# A minibinder for a YbjN domain-containing protein

The binder covers a surface of β-strands and neighboring loops on its target, a YbjN domain-containing protein from Micromonosporaceae. It has 81 residues and starts out making contact mainly through helices 1 and 4. All structures and binding effects here are inferred by computation, not observed.

Target sequence: MAPLSVQGITTALDDRGDRYYVDEDGTVGGQWGKGMLTFDRMGEQGEILHVRVVAQRRLPADRLMEAYAFCNAWNHDKLLPKAYVHDTGQGDLILAGDITTDLEHGVAAPQLGVLLHAAIVTSAQFADEVADLP

Starting binder: SKMSLEDKILFIKIMLAALGINSDQLSAGIIKDDKDLIKYLKEQLKIVEKKLKKDPDNERYKKQAKKYKSLISFVEKDMKQ

Each candidate makes substitutions in the working design, the best binder so far, and is compared with it. Residues belong to the binder unless identified as the target's.

## Helix 1 on the strands

Problem: Would M15->L/A18->T likely compromise the binder's hold on the target?

Solution: Yes, the predicted hold is far weaker. M15 rests against target D23 and T27, while A18 meets target T38 and hydrogen-bonds through its backbone to target R52. The candidate cannot be placed reliably. Branched side chains may fit poorly here, but neither substitution is tested alone.

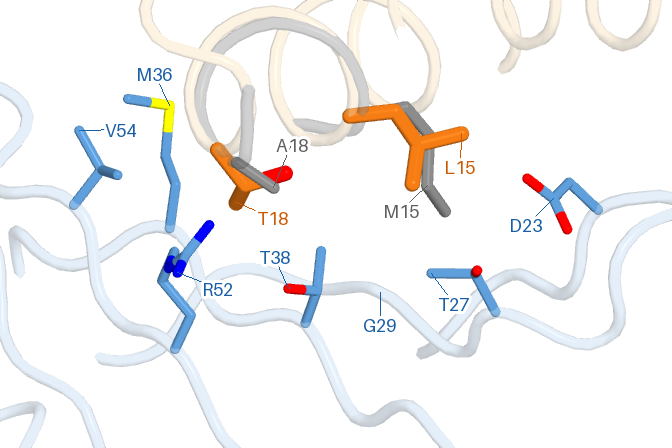
M15->L/A18->T near target D23, T27, T38 and R52, with old side chains gray, new ones orange and target residues blue. The close-ups each come from a single predicted structure, whose polar contacts are dashed; the description keeps to bonds found in a majority of the models.

Problem: Explain briefly how F11->K/M15->K changes binding.

Solution: It severely erodes predicted binding. F11 lies across target Y21, V22 and D23, with M15 alongside, and the lysine version finds no dependable position. Lost nonpolar packing probably outweighs any attraction to target D23.

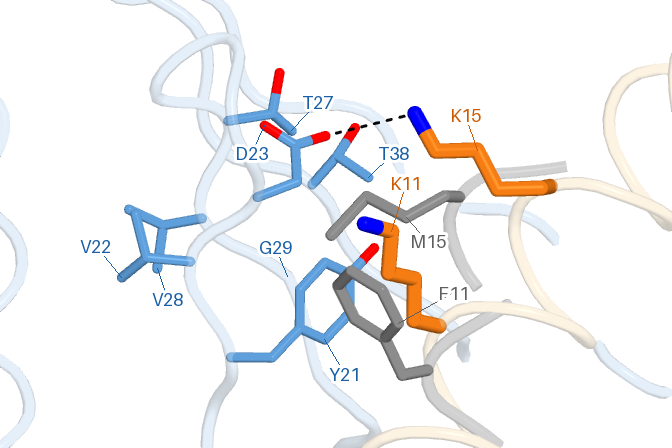
F11->K/M15->K beside target Y21, V22, D23 and T27.

Problem: Classify D7->N as affinity-enhancing, affinity-reducing or neutral.

Solution: Strongly affinity-reducing, by prediction. D7 only grazes target R19 and Y21, yet the binding mode becomes uncertain with asparagine. The similar shapes suggest that the negative charge matters, perhaps by attracting target R19.

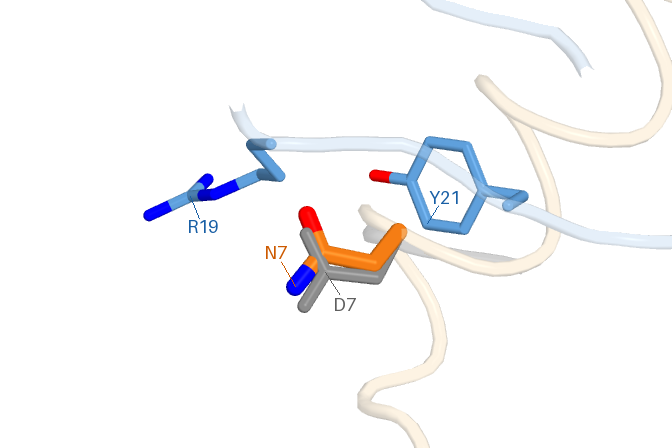
D7->N, overlaid on the working design's pose, near target R19 and Y21.

## Helices 1 and 4 across the strands and acidic loop

Problem: Up, down or flat: how does K67->L affect binding?

Solution: Predicted binding goes far down. K67, on helix 4, forms salt bridges with target D23 and D25. Leucine cannot pair with these acids, which may be why no clear pose emerges.

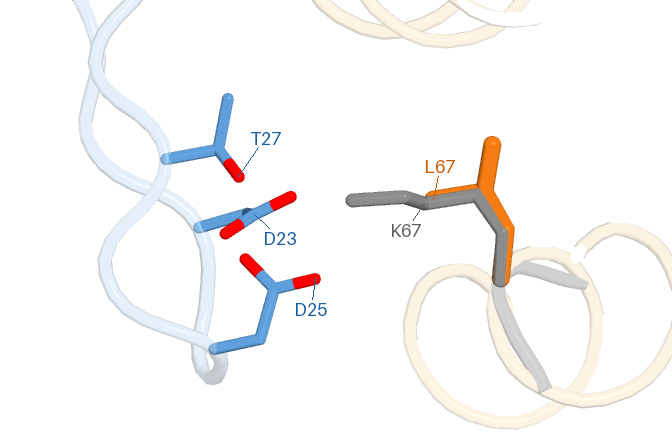
K67->L, overlaid on the working design's pose, near target D23, D25 and T27.

Problem: Would I14->F likely compromise the binder's hold?

Solution: Yes, a large loss is expected. I14 nestles against target Y21, G29, G30 and M36. The candidate docks differently, with F14 against target L80, I99, L115 and A118. The ring may be too bulky for the original seat over the glycines.

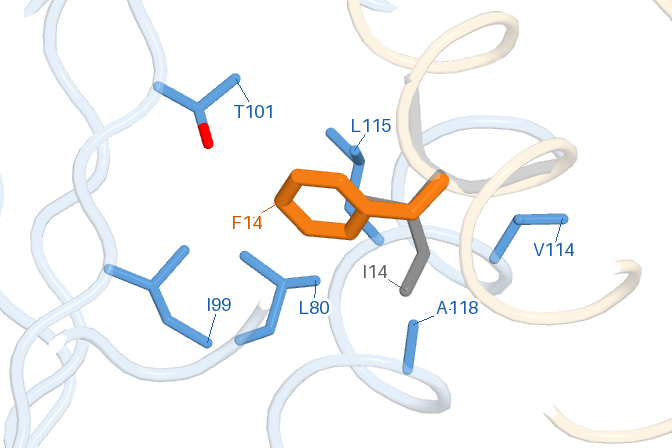
I14->F, with the old binder overlaid on the new pose, near target L80, I99, L115 and A118.

Problem: What does M3->Q/K77->E do to binding?

Solution: It erodes modelled binding. Q3 merely brushes target Y21, which M3 leans on, and E77 has no lasting contact in place of K77's salt bridge to target E24. Lost packing, charge reversal or both could be responsible.

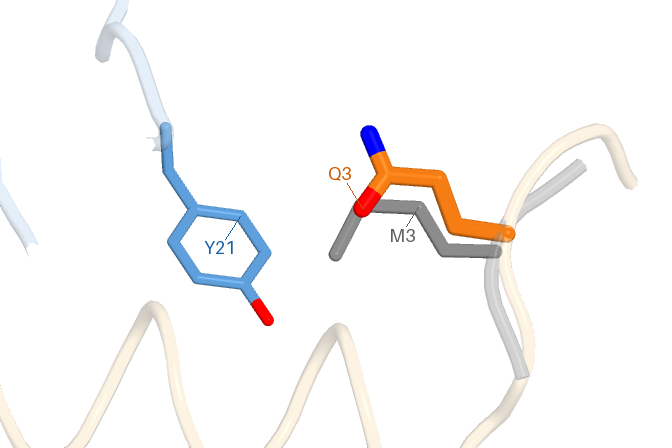
M3->Q beside target Y21.

Problem: Is A17->V affinity-enhancing, affinity-reducing or neutral?

Solution: It is predicted to be sharply affinity-reducing. A17 tucks its methyl group against target M36 and V54, whereas the valine candidate has no trustworthy placement. The space is probably too tight for a branched side chain.

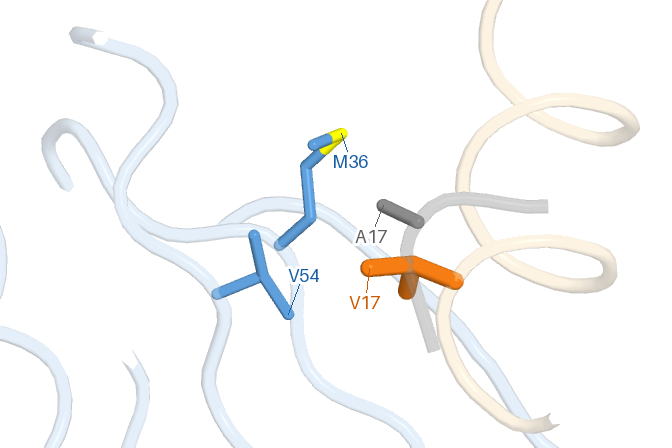
A17->V beside target M36 and V54.

Problem: Does K67->I send binding up, down or leave it flat?

Solution: Far down, as computed. The salt bridges to target D23 and D25 are again impossible, and the pose is unresolved. Two nonpolar replacements faring alike suggest that this position needs its charge.

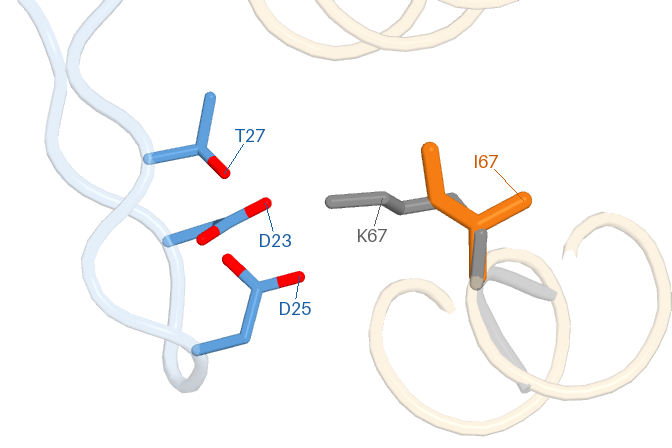
K67->I, overlaid on the working design's pose, near target D23, D25 and T27.

Problem: Is L10->Y/F74->E likely to compromise the hold?

Solution: Yes, the modelled hold weakens greatly. L10 sits against target Y21 and F74 skims target E24, but the candidate has no convincing fit. Tyrosine might crowd the first site, or glutamate might repel the acid at the second.

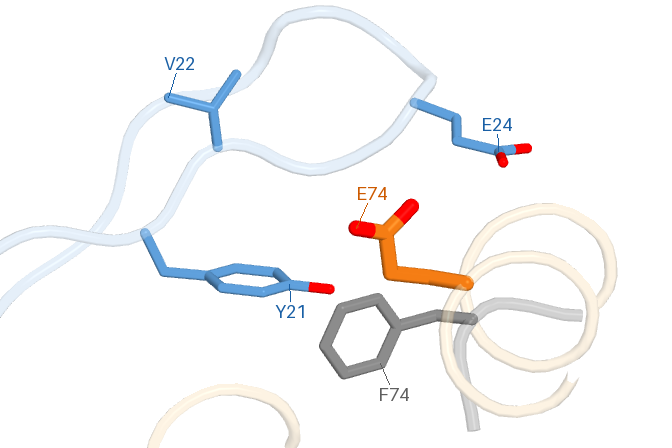
F74->E near target Y21, V22 and E24.

Problem: Explain briefly how L10->Q changes binding.

Solution: It boosts predicted binding. Like leucine, glutamine lies against target Y21, and it adds a hydrogen bond to target Q31. Its slender chain and polar tip appear to suit both neighbors. This candidate becomes the working design.

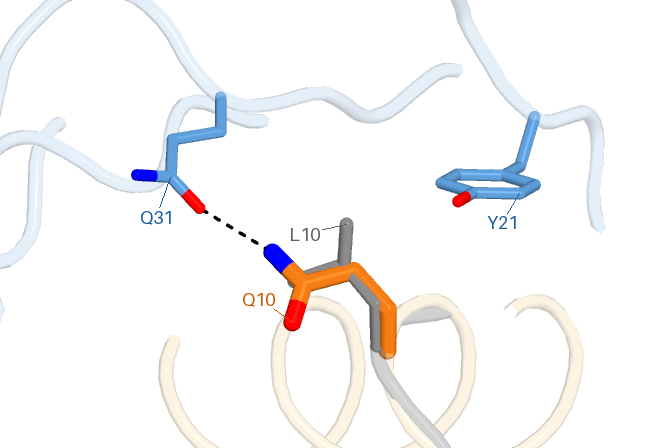
L10->Q beside target Y21 and Q31.

Problem: Classify F11->H/F74->M as affinity-enhancing, affinity-reducing or neutral.

Solution: Affinity-enhancing, by prediction. H11 gives up F11's contact with target V22, but stays against target Y21 and D23 and hydrogen-bonds to the latter. M74 settles against target E24, which F74 hardly reaches, and makes a backbone hydrogen bond with it. Elsewhere, D7 gains packing with target Y21, and S70 loses a hydrogen bond to target D23. A polar ring plausibly suits this aromatic and acidic patch, though the credit cannot be divided. Both substitutions are carried forward.

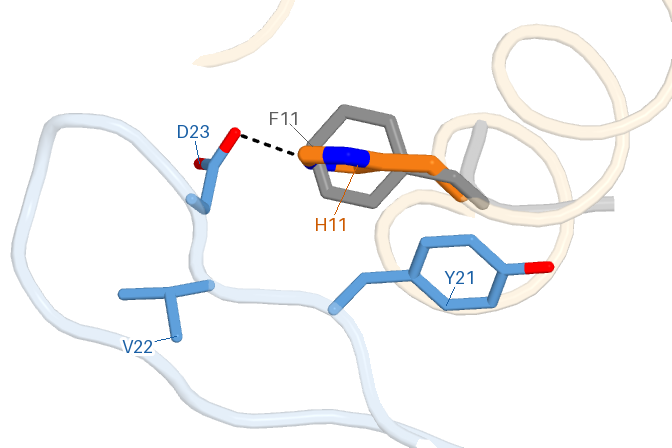
F11->H beside target Y21, V22 and D23.

## Around the end of helix 1

Problem: Up, down or flat: how does G20->F/I21->L affect binding?

Solution: Predicted binding goes up. G20, in the loop after helix 1, scarcely meets the target, whereas F20 spreads over target R52, V54, Y84, H86, I94 and A96. Position 21 stays peripheral, trading a faint contact with target I94 for one with target R58. M15 gains packing with target Y21 as D7 loses it, and N22 loses its hydrogen bond to target D92. Covering the strands with a ring is a plausible cause, but F20 is not tested alone. Both substitutions join the working design.

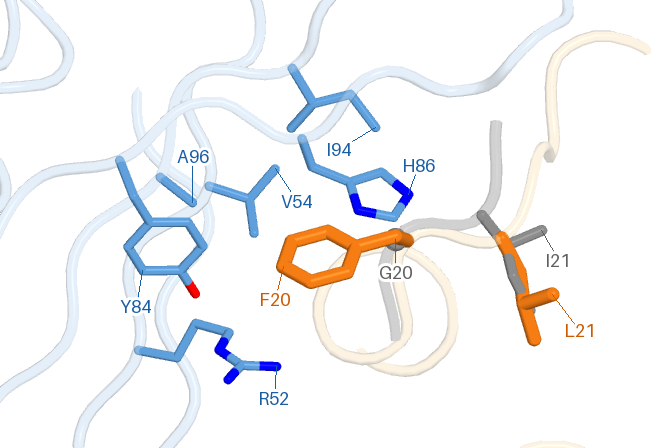
G20->F/I21->L near target R52, V54, Y84, H86, I94 and A96.

Problem: Would A18->E/S70->K likely compromise the hold?

Solution: Yes, the expected loss is large. In the working design, A18 sits close to target T38 and R52, and S70 once more hydrogen-bonds to target D23. Both new charges look complementary, yet no reliable arrangement results. One or both long side chains may lack room.

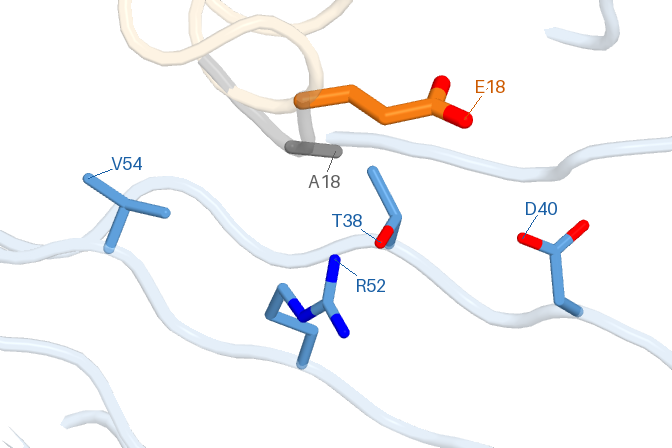
A18->E near target T38, D40, R52 and V54.

## Around target D23

Problem: Say how M15->V/L71->Y changes binding.

Solution: It greatly erodes computed binding. M15 presses against target Y21, D23 and T27, while the shorter V15 makes only glancing contacts. Y71 hydrogen-bonds to target D23, which L71 just brushes. However, Q10 and I14 lose their packing with target Y21, and F20 with target V54. The new bond apparently cannot offset this wider loosening.

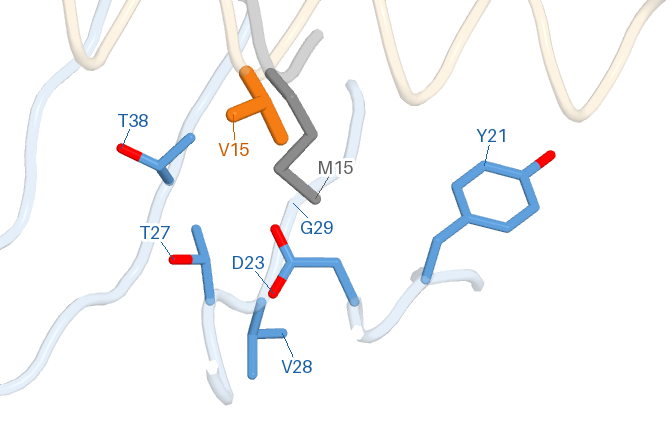
M15->V near target Y21, D23, T27 and T38.

Problem: Is L71->Q affinity-enhancing, affinity-reducing or neutral?

Solution: Strongly affinity-reducing, as modelled. L71 has only marginal contact with target D23, so the contacts do not explain why the pose becomes uncertain. Leucine may instead support the binder's own fold.

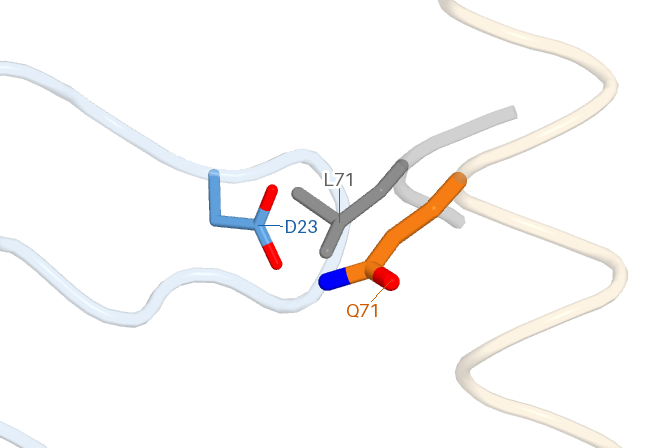
L71->Q, overlaid on the working design's pose, near target D23.

## Near target M36, V54 and R58

Problem: Answer with up, down or flat: how does A17->S/I21 position's L21->F affect binding?

Solution: Down, by prediction. S17 keeps alanine's contacts with target M36 and V54, and F21, like L21, only grazes target R58. The contacts offer no clear explanation, although a hydroxyl may be unwelcome between nonpolar neighbors.

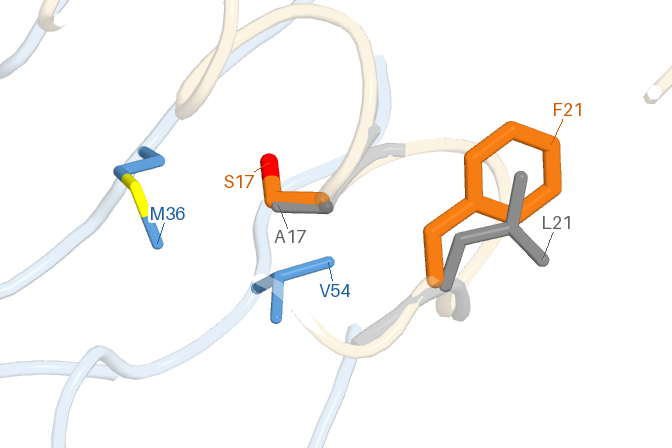
A17->S/L21->F with target M36 and V54.

## What this target wants from a binder

The best design overall carries L10->Q/F11->H/G20->F/I21->L/F74->M. It is predicted to bind far better than the starting binder, and its interface is modelled with confidence.

Final binder: SKMSLEDKIQHIKIMLAALFLNSDQLSAGIIKDDKDLIKYLKEQLKIVEKKLKKDPDNERYKKQAKKYKSLISMVEKDMKQ

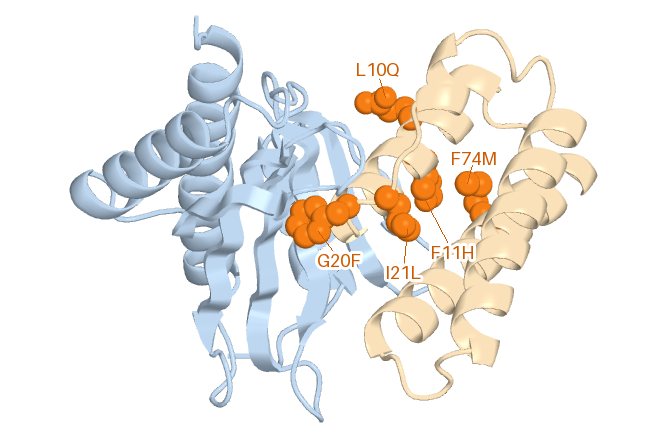
The final complex, with the target pale blue, the binder pale orange and side chains that differ from the start as orange spheres.

The predictions favor a closely fitted helix 1. Target Y21 is surrounded by the binder's M3, Q10, H11, I14 and M15. Positions 10 and 11 combine packing with hydrogen bonds, to target Q31 and D23 respectively. Isoleucine at 14, flexible methionine at 15 and small alanines at 17 and 18 complete the fit. In the following loop, the favored design lays an aromatic ring at 20 on the strands around target Y84 and I94.

They also favor complementary charges: an acid at 7, which forms a salt bridge with target R19 in the final model, and lysines at 67 and 77 facing target D23, E24 and D25. S70 and S73 add hydrogen bonds to that acidic stretch.

The predictions argue most directly against extra bulk at 14 or 17, removing the charge at 7 or 67, and replacing leucine at 71 with glutamine. Cautions against branched or charged residues at 15, larger ones at 18 and an acid at 77 are less certain, because they rest on paired substitutions.